# Designing an antibody against a Bacteriovoracales carrier protein

The target is a carrier domain-containing protein from Bacteriovoracales, possibly just one domain of it.

Target sequence: MASEKEVKDLISEITGIESEKISNDQEFKSDLQMDSIAIADLISSLEEDFEIVIEQEKAMEIKTVAQLLEHIS

Starting antibody Fv, with heavy and light chains each numbered sequentially: VH: EVQLQQSGADLVKPGASVKLSCTASGFTSNNYFIHWVKQRPEQGLEWIGRILHGNGETKYDPKFQGKATITTDTSSNTAYLQLSSLTSEDTAVYYCASLNPLEGIGLSYWGQGTSVTVSS VL: DIQMTQSPASLSASVGETVTITCRASGNIGFRLAWYQQKQGKSPQLLVYSVDSLADGVPSRFSGSGSGTQYSLKINSLQPEDFGSYYCQHKVGGLITFGGGTKLEIK

Co-folded model of the target and the binder:
């Protein structure tokens, strides 16, 4: 599956949080302080760089890092 | 397993066009990307562009805008590279390739290449 | 636009030697770097992704490293099957750029 490391590296690029400090149970909004624009950047980068397409209605259901990793699995 | 099968070699005249094909098998959905890569004799790799198979959206390296047109036929799982106004600079092997999301941003699957020779 | 400068352009080495190939980016590319091997007359094959992760089936004598603008591929204890060409590759925003390549020849 897409590397947990690579997904966390991408979140790190967007947020500035060190990827080693990102855990799977963290919420994008409350724990990682990502607003709607940052979350859209994450989804767009998954498509453009990892070539993973997540349908918009499914993207709205993803709240945590673990939930994202499950969709990629 | 993903496999990419390319069309056979072409010998073409300057000024003509050529259309190369890349047929994919082993993908589990239409949401995959096909990339095209050029390699001139004894030279390096040049990325041309890519297409998202399911919706036909493309991106190109600026150097190939106007030279290359990438299209897809979803019913046959085939991507195409059309090269226009051929010159000797277009003589090359052309590869199609795709990414395995398990291996990050790298191109994991490659076709066998199609040789295009432009000669008068 | 990020340009990738690869060095050396060619390299001669003997079986059993350790070699290093470098790739320099014109700007910071972070984790977005891969390495390929291409044997004469064959399609390229992915070797390393995300700077330092080995693709499936790649022997552990290959290793990638680097950050920012400076990246390396190291091959420990060269084997006969390792001779060929090597390319680095960057990807951002869906755009791919390859380095110019390094030809590794048997001495």
């Amino acid at each position: 599956m897409a590397s947990e490391k690579e997904v966390k590296d991408l979140i790190s690029e967007i947020t500035g949080i060190e990827s080693e400090k990102i855990s799977n149970d963290q919420e994008f909004k409350s724990d990682l302080q990502m607003d709607s624009i940052a979350i859209a950047d994450l989804i767009s980068s998954l498509e453009e760089d990892f070539e993973i397409v997540i349908e918009q209605e499914k993207a709205m259901e993803i709240k945590t890092v673990a939930q994202l990793l499950e969709h990629i699995s | 397993e993903v496999q990419l099968q390319q069309s056979g070699a072409d010998l073409v005249k300057p000024g003509a066009s050529v259309k190369l094909s890349c047929t994919a098998s082993g993908f589990t959905s239409n949401n995959y990307f096909i990339h095209w890569v050029k390699q001139r004799p004894e030279q390096g790799l040049e990325w041309i562009g890519r297409i998202l198979h399911g919706n036909g959206e493309t991106k190109y390296d600026p150097k190939f805008q106007g030279k290359a047109t990438i299209t897809t036929d979803t019913s046959s799982n085939t991507a195409y590279l059309q090269l226009s106004s051929l010159t000797s600079e277009d003589t090359a092997v052309y590869y199609c390739a795709s990414l395995n999301p398990l291996e990050g941003i790298g191109l994991s699957y490659w076709g066998q290449g199609t040789s295009v020779t432009v000669s008068s | 636009d990020i340009q990738m400068t690869q060095s050396p352009a060619s390299l001669s080495a003997s079986v059993g030697e350790t070699v290093t190939i470098t790739c320099r980016a014109s700007g910071n590319i972070g984790f977005r770097l891969a390495w390929y091997q291409q044997k004469q007359g064959k399609s390229p094959q992915l070797l390393v992704y995300s700077v330092d992760s080995l693709a499936d089936g790649v022997p552990s004598r290959f290793s990638g490293s680097g950050s920012g603008t400076q990246y390396s591929l190291k091959i420990n204890s060269l084997q006969p099957e390792d001779f060929g060409s090597y390319y680095c590759q960057h990807k951002v925003g869906g755009l791919i750029t390859f380095g110019g390549g390094t030809k590794l020849e048997i001495k």

All structures and binding effects described here come from computer prediction, not from laboratory measurement.

## The loops around target residues 47 to 53

The first variant pairs heavy Pro101Glu in CDR-H3 with light Asp52Tyr in CDR-L2, and computed binding goes down. Heavy Pro101 rests against target Ile52, which glutamate only grazes, while the light-chain tyrosine gives up a salt bridge to target Lys5. Either loss could matter.

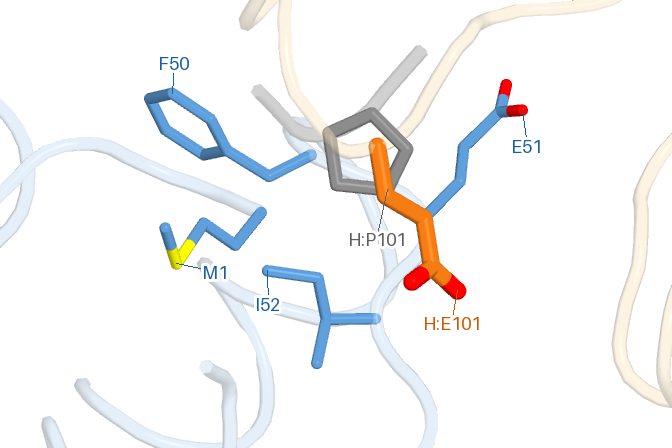
Heavy Pro101Glu near target Met1, Phe50, Glu51 and Ile52, with the old side chain gray, the new one orange and the target blue. The close-ups each come from a single predicted structure, whose polar contacts are dashed; some don't hold up in repeat predictions, and the text doesn't count them.

Combining light Asp52Tyr with light Gly93Thr in CDR-L3 is predicted to impair binding. The bridge to target Lys5 goes again, and threonine loses the backbone hydrogen bond that glycine makes to target Asp49. Light Tyr49, a framework residue, also leaves target Glu6.

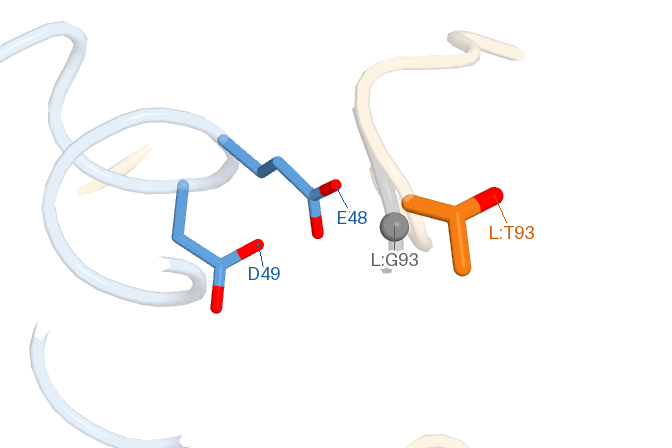
Light Gly93Thr beside target Glu48 and Asp49.

Heavy Phe33Trp, in CDR-H1, leaves predicted affinity about the same. The larger ring reaches beyond target Glu51 to Glu47 and Val53, and heavy Arg50 gains polar contacts. However, heavy His35 stops packing against target Glu51, which may offset the gains.

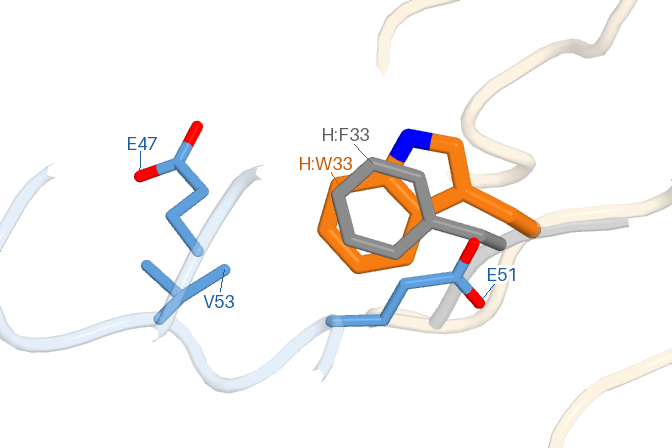
Heavy Phe33Trp with target Glu47, Glu51 and Val53.

With heavy Asn31Ile in CDR-H1 and light Gly94Tyr in CDR-L3, predicted affinity is lower. Isoleucine touches target Val53 just as asparagine does. The tyrosine is more suspect: glycine's backbone hydrogen bond to target Asp49 disappears, as does the salt bridge from heavy Lys59 to target Glu48.

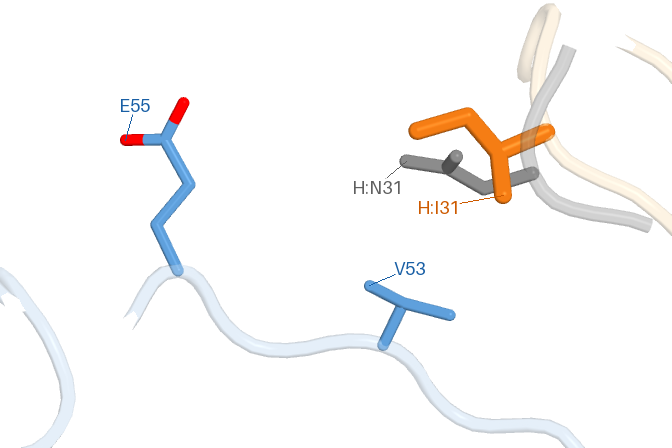
Heavy Asn31Ile near target Val53 and Glu55.

Light Gly93Asn is predicted to be harmless. Asparagine keeps the backbone hydrogen bond to target Asp49, perhaps because it accepts glycine-like backbone angles more readily than branched threonine does.

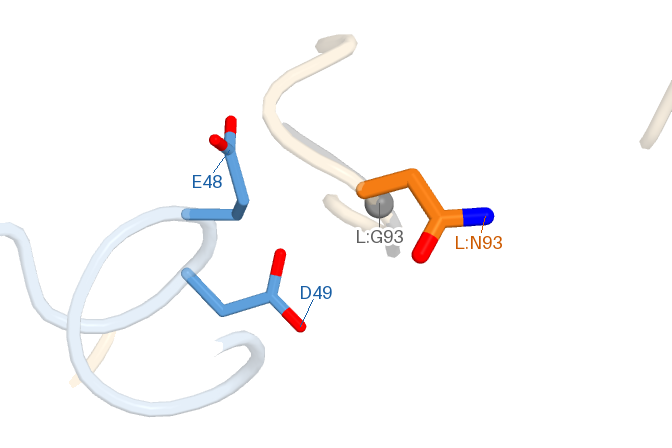
Light Gly93Asn beside target Glu48 and Asp49.

## The light chain and the target's first helix

Computed binding goes down when light Ser50Lys in CDR-L2 accompanies light Lys91Val in CDR-L3. The new lysine turns a hydrogen bond with target Glu6 into a salt bridge. Valine, though, cannot replace light Lys91's salt bridge to target Glu51 or its hydrogen bond to the target's Asp49 backbone, probably the costlier change.

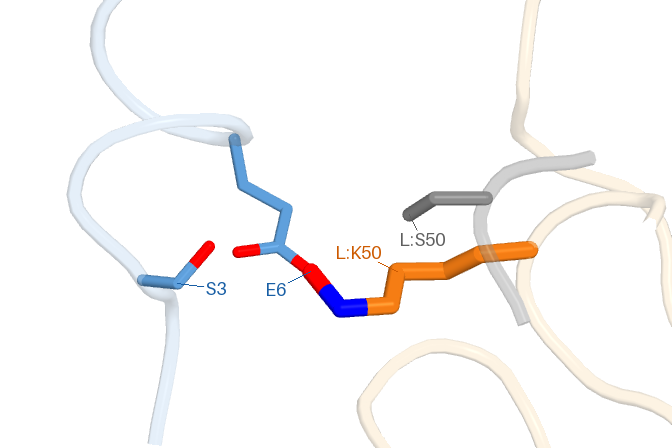
Light Ser50Lys near target Ser3 and Glu6.

Light Ser50Arg with light Asp52Ser makes little difference to predicted affinity. Arginine pairs with target Glu6 and reaches Phe50, but sits near the like-charged Lys5, whose salt bridge the serine drops. That bridge therefore looks dispensable, at least in this combination.

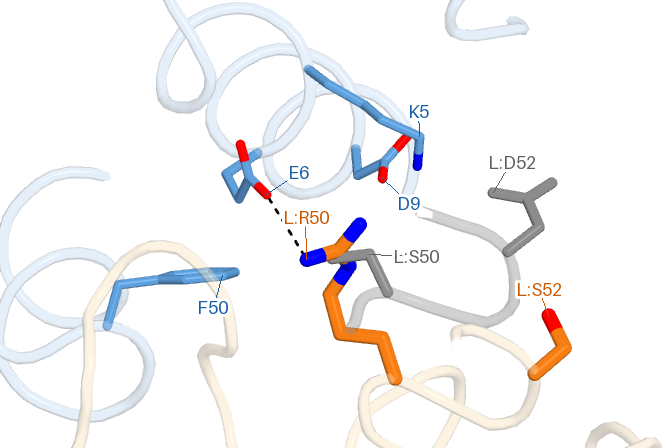
Light Ser50Arg and Asp52Ser with target Lys5, Glu6, Asp9 and Phe50.

## The heavy chain over target Val53

Heavy Phe33Trp together with heavy Leu52Tyr in CDR-H2 is predicted to improve binding, and this variant replaces the starting design as the current lead. Tryptophan again spans target Glu47, Glu51 and Val53, while tyrosine takes over leucine's contact with Val53. Since tryptophan alone is neutral, the gain probably comes from the tyrosine or from both rings sharing this hydrophobic side chain.

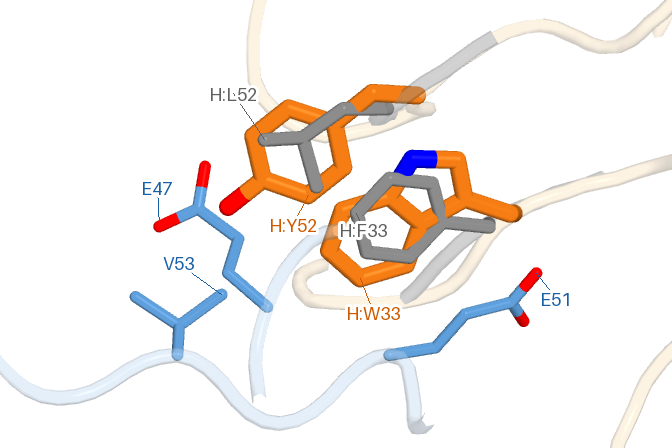
Heavy Phe33Trp and Leu52Tyr with target Glu47, Glu51 and Val53.

Heavy Tyr52His plus heavy Leu99Pro in CDR-H3 sends computed binding sharply down. The smaller, more polar histidine makes no lasting contact with the target, and proline keeps leucine's contact with target Glu51 but loses Phe50. Both swaps remove hydrophobic packing, so the blame cannot be divided.

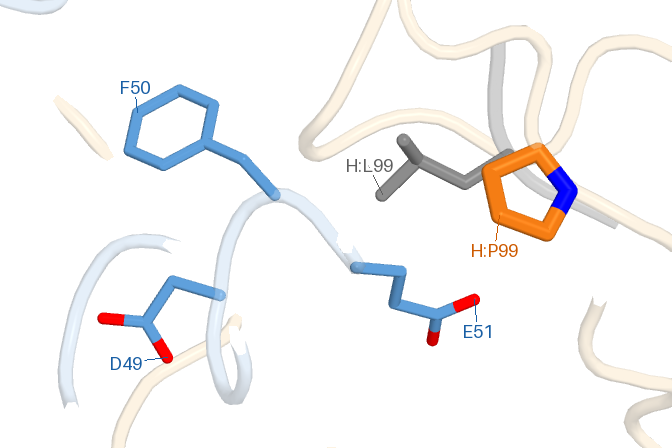
Heavy Leu99Pro near target Asp49, Phe50 and Glu51.

## The rim at target Lys5

Predicted affinity holds steady with light Ser53Glu in CDR-L2. Serine only brushes target Lys5, and glutamate lies more closely against it, but the opposite charges form no salt bridge.

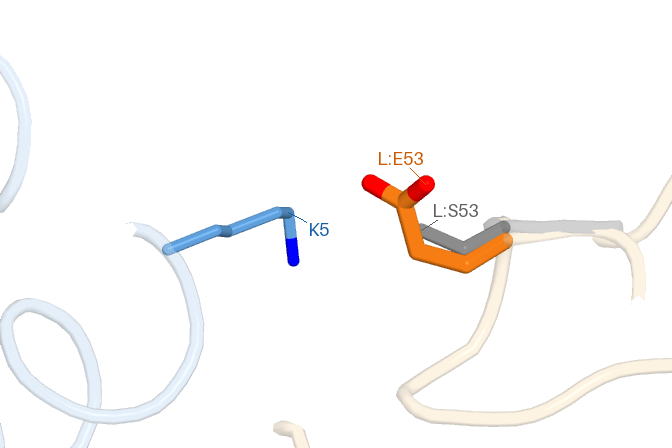
Light Ser53Glu beside target Lys5.

## The aromatic positions, heavy 33 and light 31

Heavy Trp33Arg is predicted to impair binding severely. Arginine abandons the ring's contacts for salt bridges with target Asp41 and Glu48 and a hydrogen bond to Ser44. The antibody shifts, pulling heavy Asn31 and Tyr52 off target Val53 and breaking heavy His35's hydrogen bond to target Glu51. Even on an acidic surface, charge seems a poor substitute for this ring.

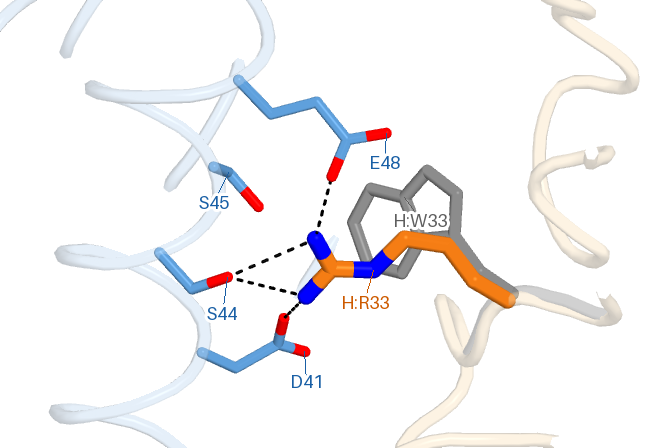
Heavy Trp33Arg with target Asp41, Ser44, Ser45 and Glu48, the old binder overlaid on the new pose.

Heavy Trp33Phe with light Val92Tyr in CDR-L3 leaves computed binding essentially unchanged. Phenylalanine gives up target Glu47 but still covers Glu51 and Val53, suggesting that either ring serves. Light position 92 only skims target Asp49, before and after.

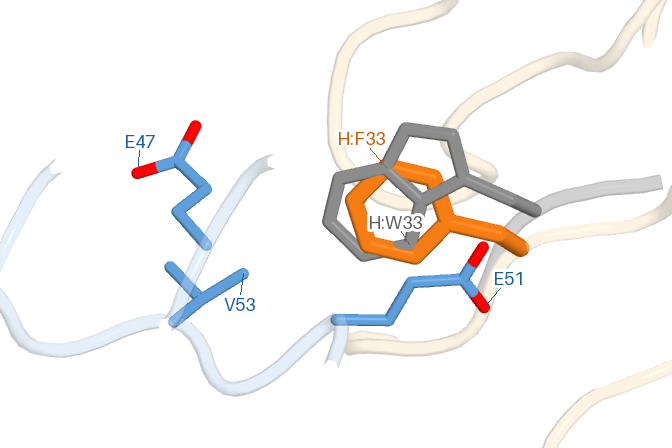
Heavy Trp33Phe with target Glu47, Glu51 and Val53.

Predicted affinity is lower for light Phe31Tyr in CDR-L1 combined with light Gly94Arg. Phenylalanine nestles among target Asp9, Leu10, Glu13 and Phe50, whereas tyrosine meets only Glu6 and Asp9. Arginine trades the backbone bond to target Asp49 for a salt bridge to Glu48, but heavy Arg50 and Lys59 lose their own bridges to that glutamate.

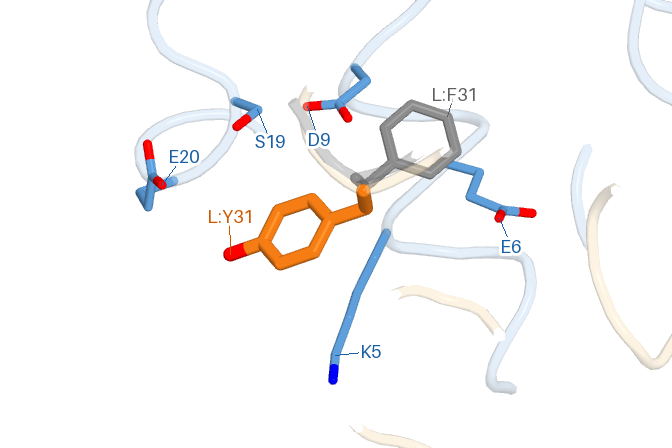
Light Phe31Tyr with target Lys5, Glu6, Asp9, Ser19 and Glu20, the old binder overlaid on the new pose.

Light Phe31Leu is predicted to be harmless. Leucine settles against target Lys5, Glu6 and Asp9, leaving Leu10, Glu13 and Phe50. Neighboring light Arg32 now leans on target Phe50, which may compensate.

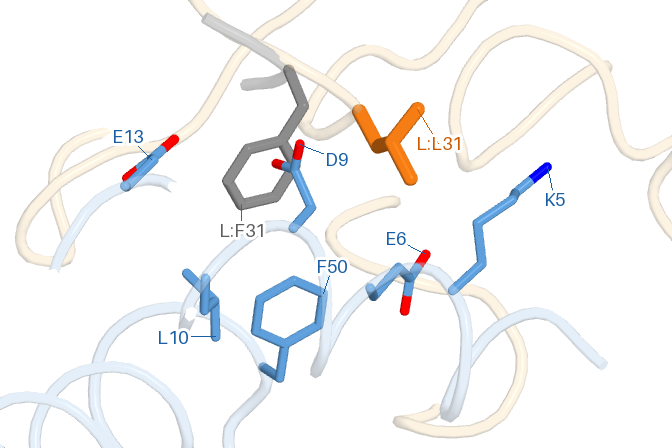
Light Phe31Leu with target Lys5, Glu6, Asp9, Leu10, Glu13 and Phe50.

## Around target Glu48, Asp49 and Phe50

Computed binding goes up with heavy Ile105Leu in CDR-H3, and the swap joins the current lead. Both isomers lie against target Asp49 and Phe50, so the contacts do not explain the gain. Leucine's branching may simply fit better.

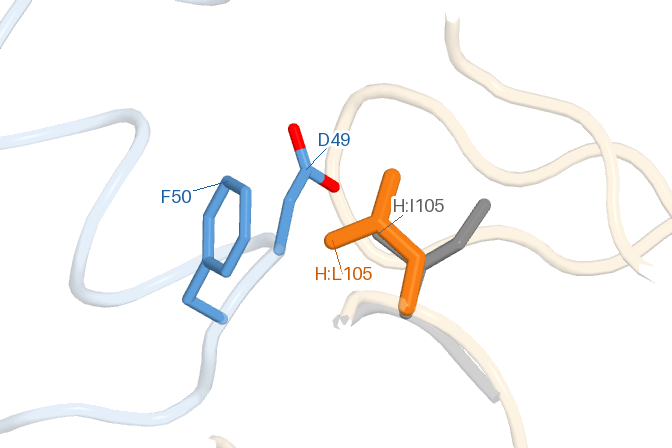
Heavy Ile105Leu against target Asp49 and Phe50.

Light Phe31Tyr with light Gly94Leu is predicted to be very harmful. Tyrosine keeps target Asp9 and Phe50 but loses Leu10 and Glu13. Leucine forfeits the backbone bond to target Asp49 and presses against Glu48, which loses its bridges to heavy Arg50 and Lys59. A bulky side chain here plausibly crowds those charge pairs.

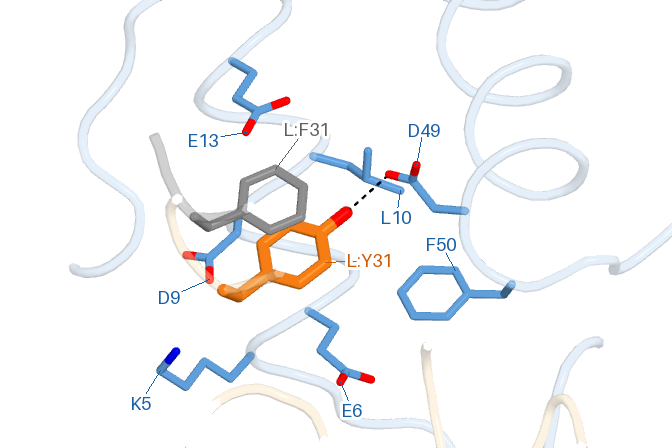
Light Phe31Tyr with target Lys5, Glu6, Asp9, Leu10, Glu13, Asp49 and Phe50.

Heavy Glu57Gly in CDR-H2 has no clear effect on predicted affinity. Neither residue holds a stable contact with the target, and heavy Arg50 loses a salt bridge to target Glu51 without evident cost.

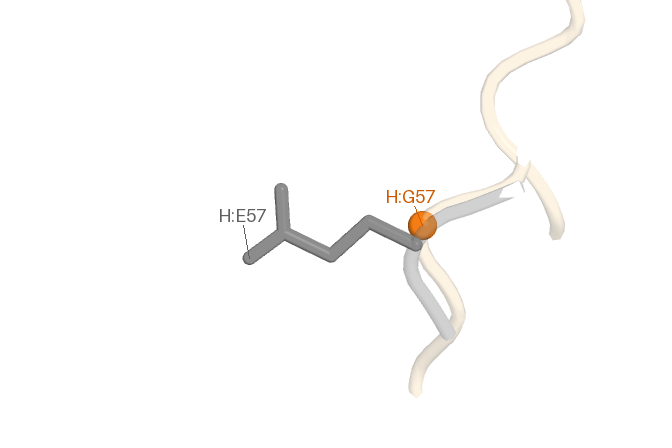
Heavy Glu57Gly, with no target residue close enough to draw.

Light Val92Lys with light Gly93Asn is predicted to improve binding, and both enter the current lead. Asparagine preserves the backbone bond to target Asp49, which lysine, like valine, only grazes. No new contact explains the result. The asparagine is neutral alone in the starting design, so added positive charge near an acidic patch is a reasonable but untested explanation.

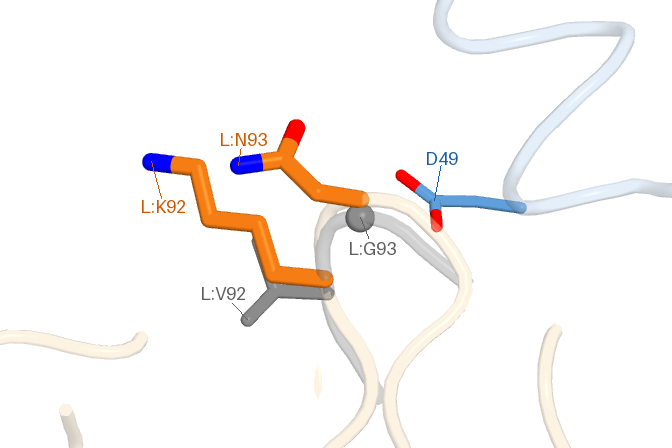
Light Val92Lys and Gly93Asn near target Asp49.

## The whole interface

The best design carries heavy Phe33Trp, Leu52Tyr and Ile105Leu with light Val92Lys and Gly93Asn. Its predicted binding is far better than the starting design's, and its interface is modelled with confidence.

Final sequence: VH: EVQLQQSGADLVKPGASVKLSCTASGFTSNNYWIHWVKQRPEQGLEWIGRIYHGNGETKYDPKFQGKATITTDTSSNTAYLQLSSLTSEDTAVYYCASLNPLEGLGLSYWGQGTSVTVSS VL: DIQMTQSPASLSASVGETVTITCRASGNIGFRLAWYQQKQGKSPQLLVYSVDSLADGVPSRFSGSGSGTQYSLKINSLQPEDFGSYYCQHKKNGLITFGGGTKLEIK

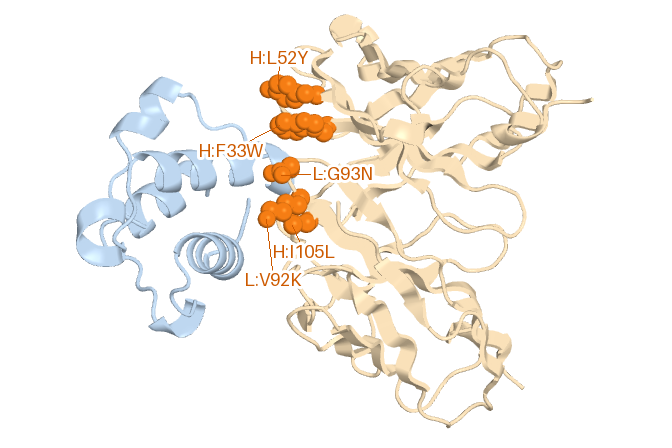
The final complex, with the target pale blue, the binder pale orange and side chains that differ from the start as orange spheres.

The predictions favor hydrophobic cover over target Phe50, Ile52 and Val53. That means tryptophan or phenylalanine at heavy 33, tyrosine at heavy 52, leucines at heavy 99 and 105, and proline at heavy 101. Light 31 accepts phenylalanine or leucine against the target's first helix.

They also favor keeping partners for the target's acids: heavy Arg50 and Lys59 for Glu48, light Arg32 for Glu13 and Asp49, and light Lys91 and heavy His35 for Glu51. Glycine or asparagine at light 93 and glycine at light 94 maintain the backbone bonds to target Asp49, with lysine welcome alongside at light 92.

The clearest swap to avoid is arginine at heavy 33. Bulky residues at light 94, tyrosine at light 31 or 52, proline at heavy 99 and removal of light Lys91 also accompany lower predicted affinity, though only in paired swaps. On this target, the predictions give little reward for a new salt bridge that costs existing contacts.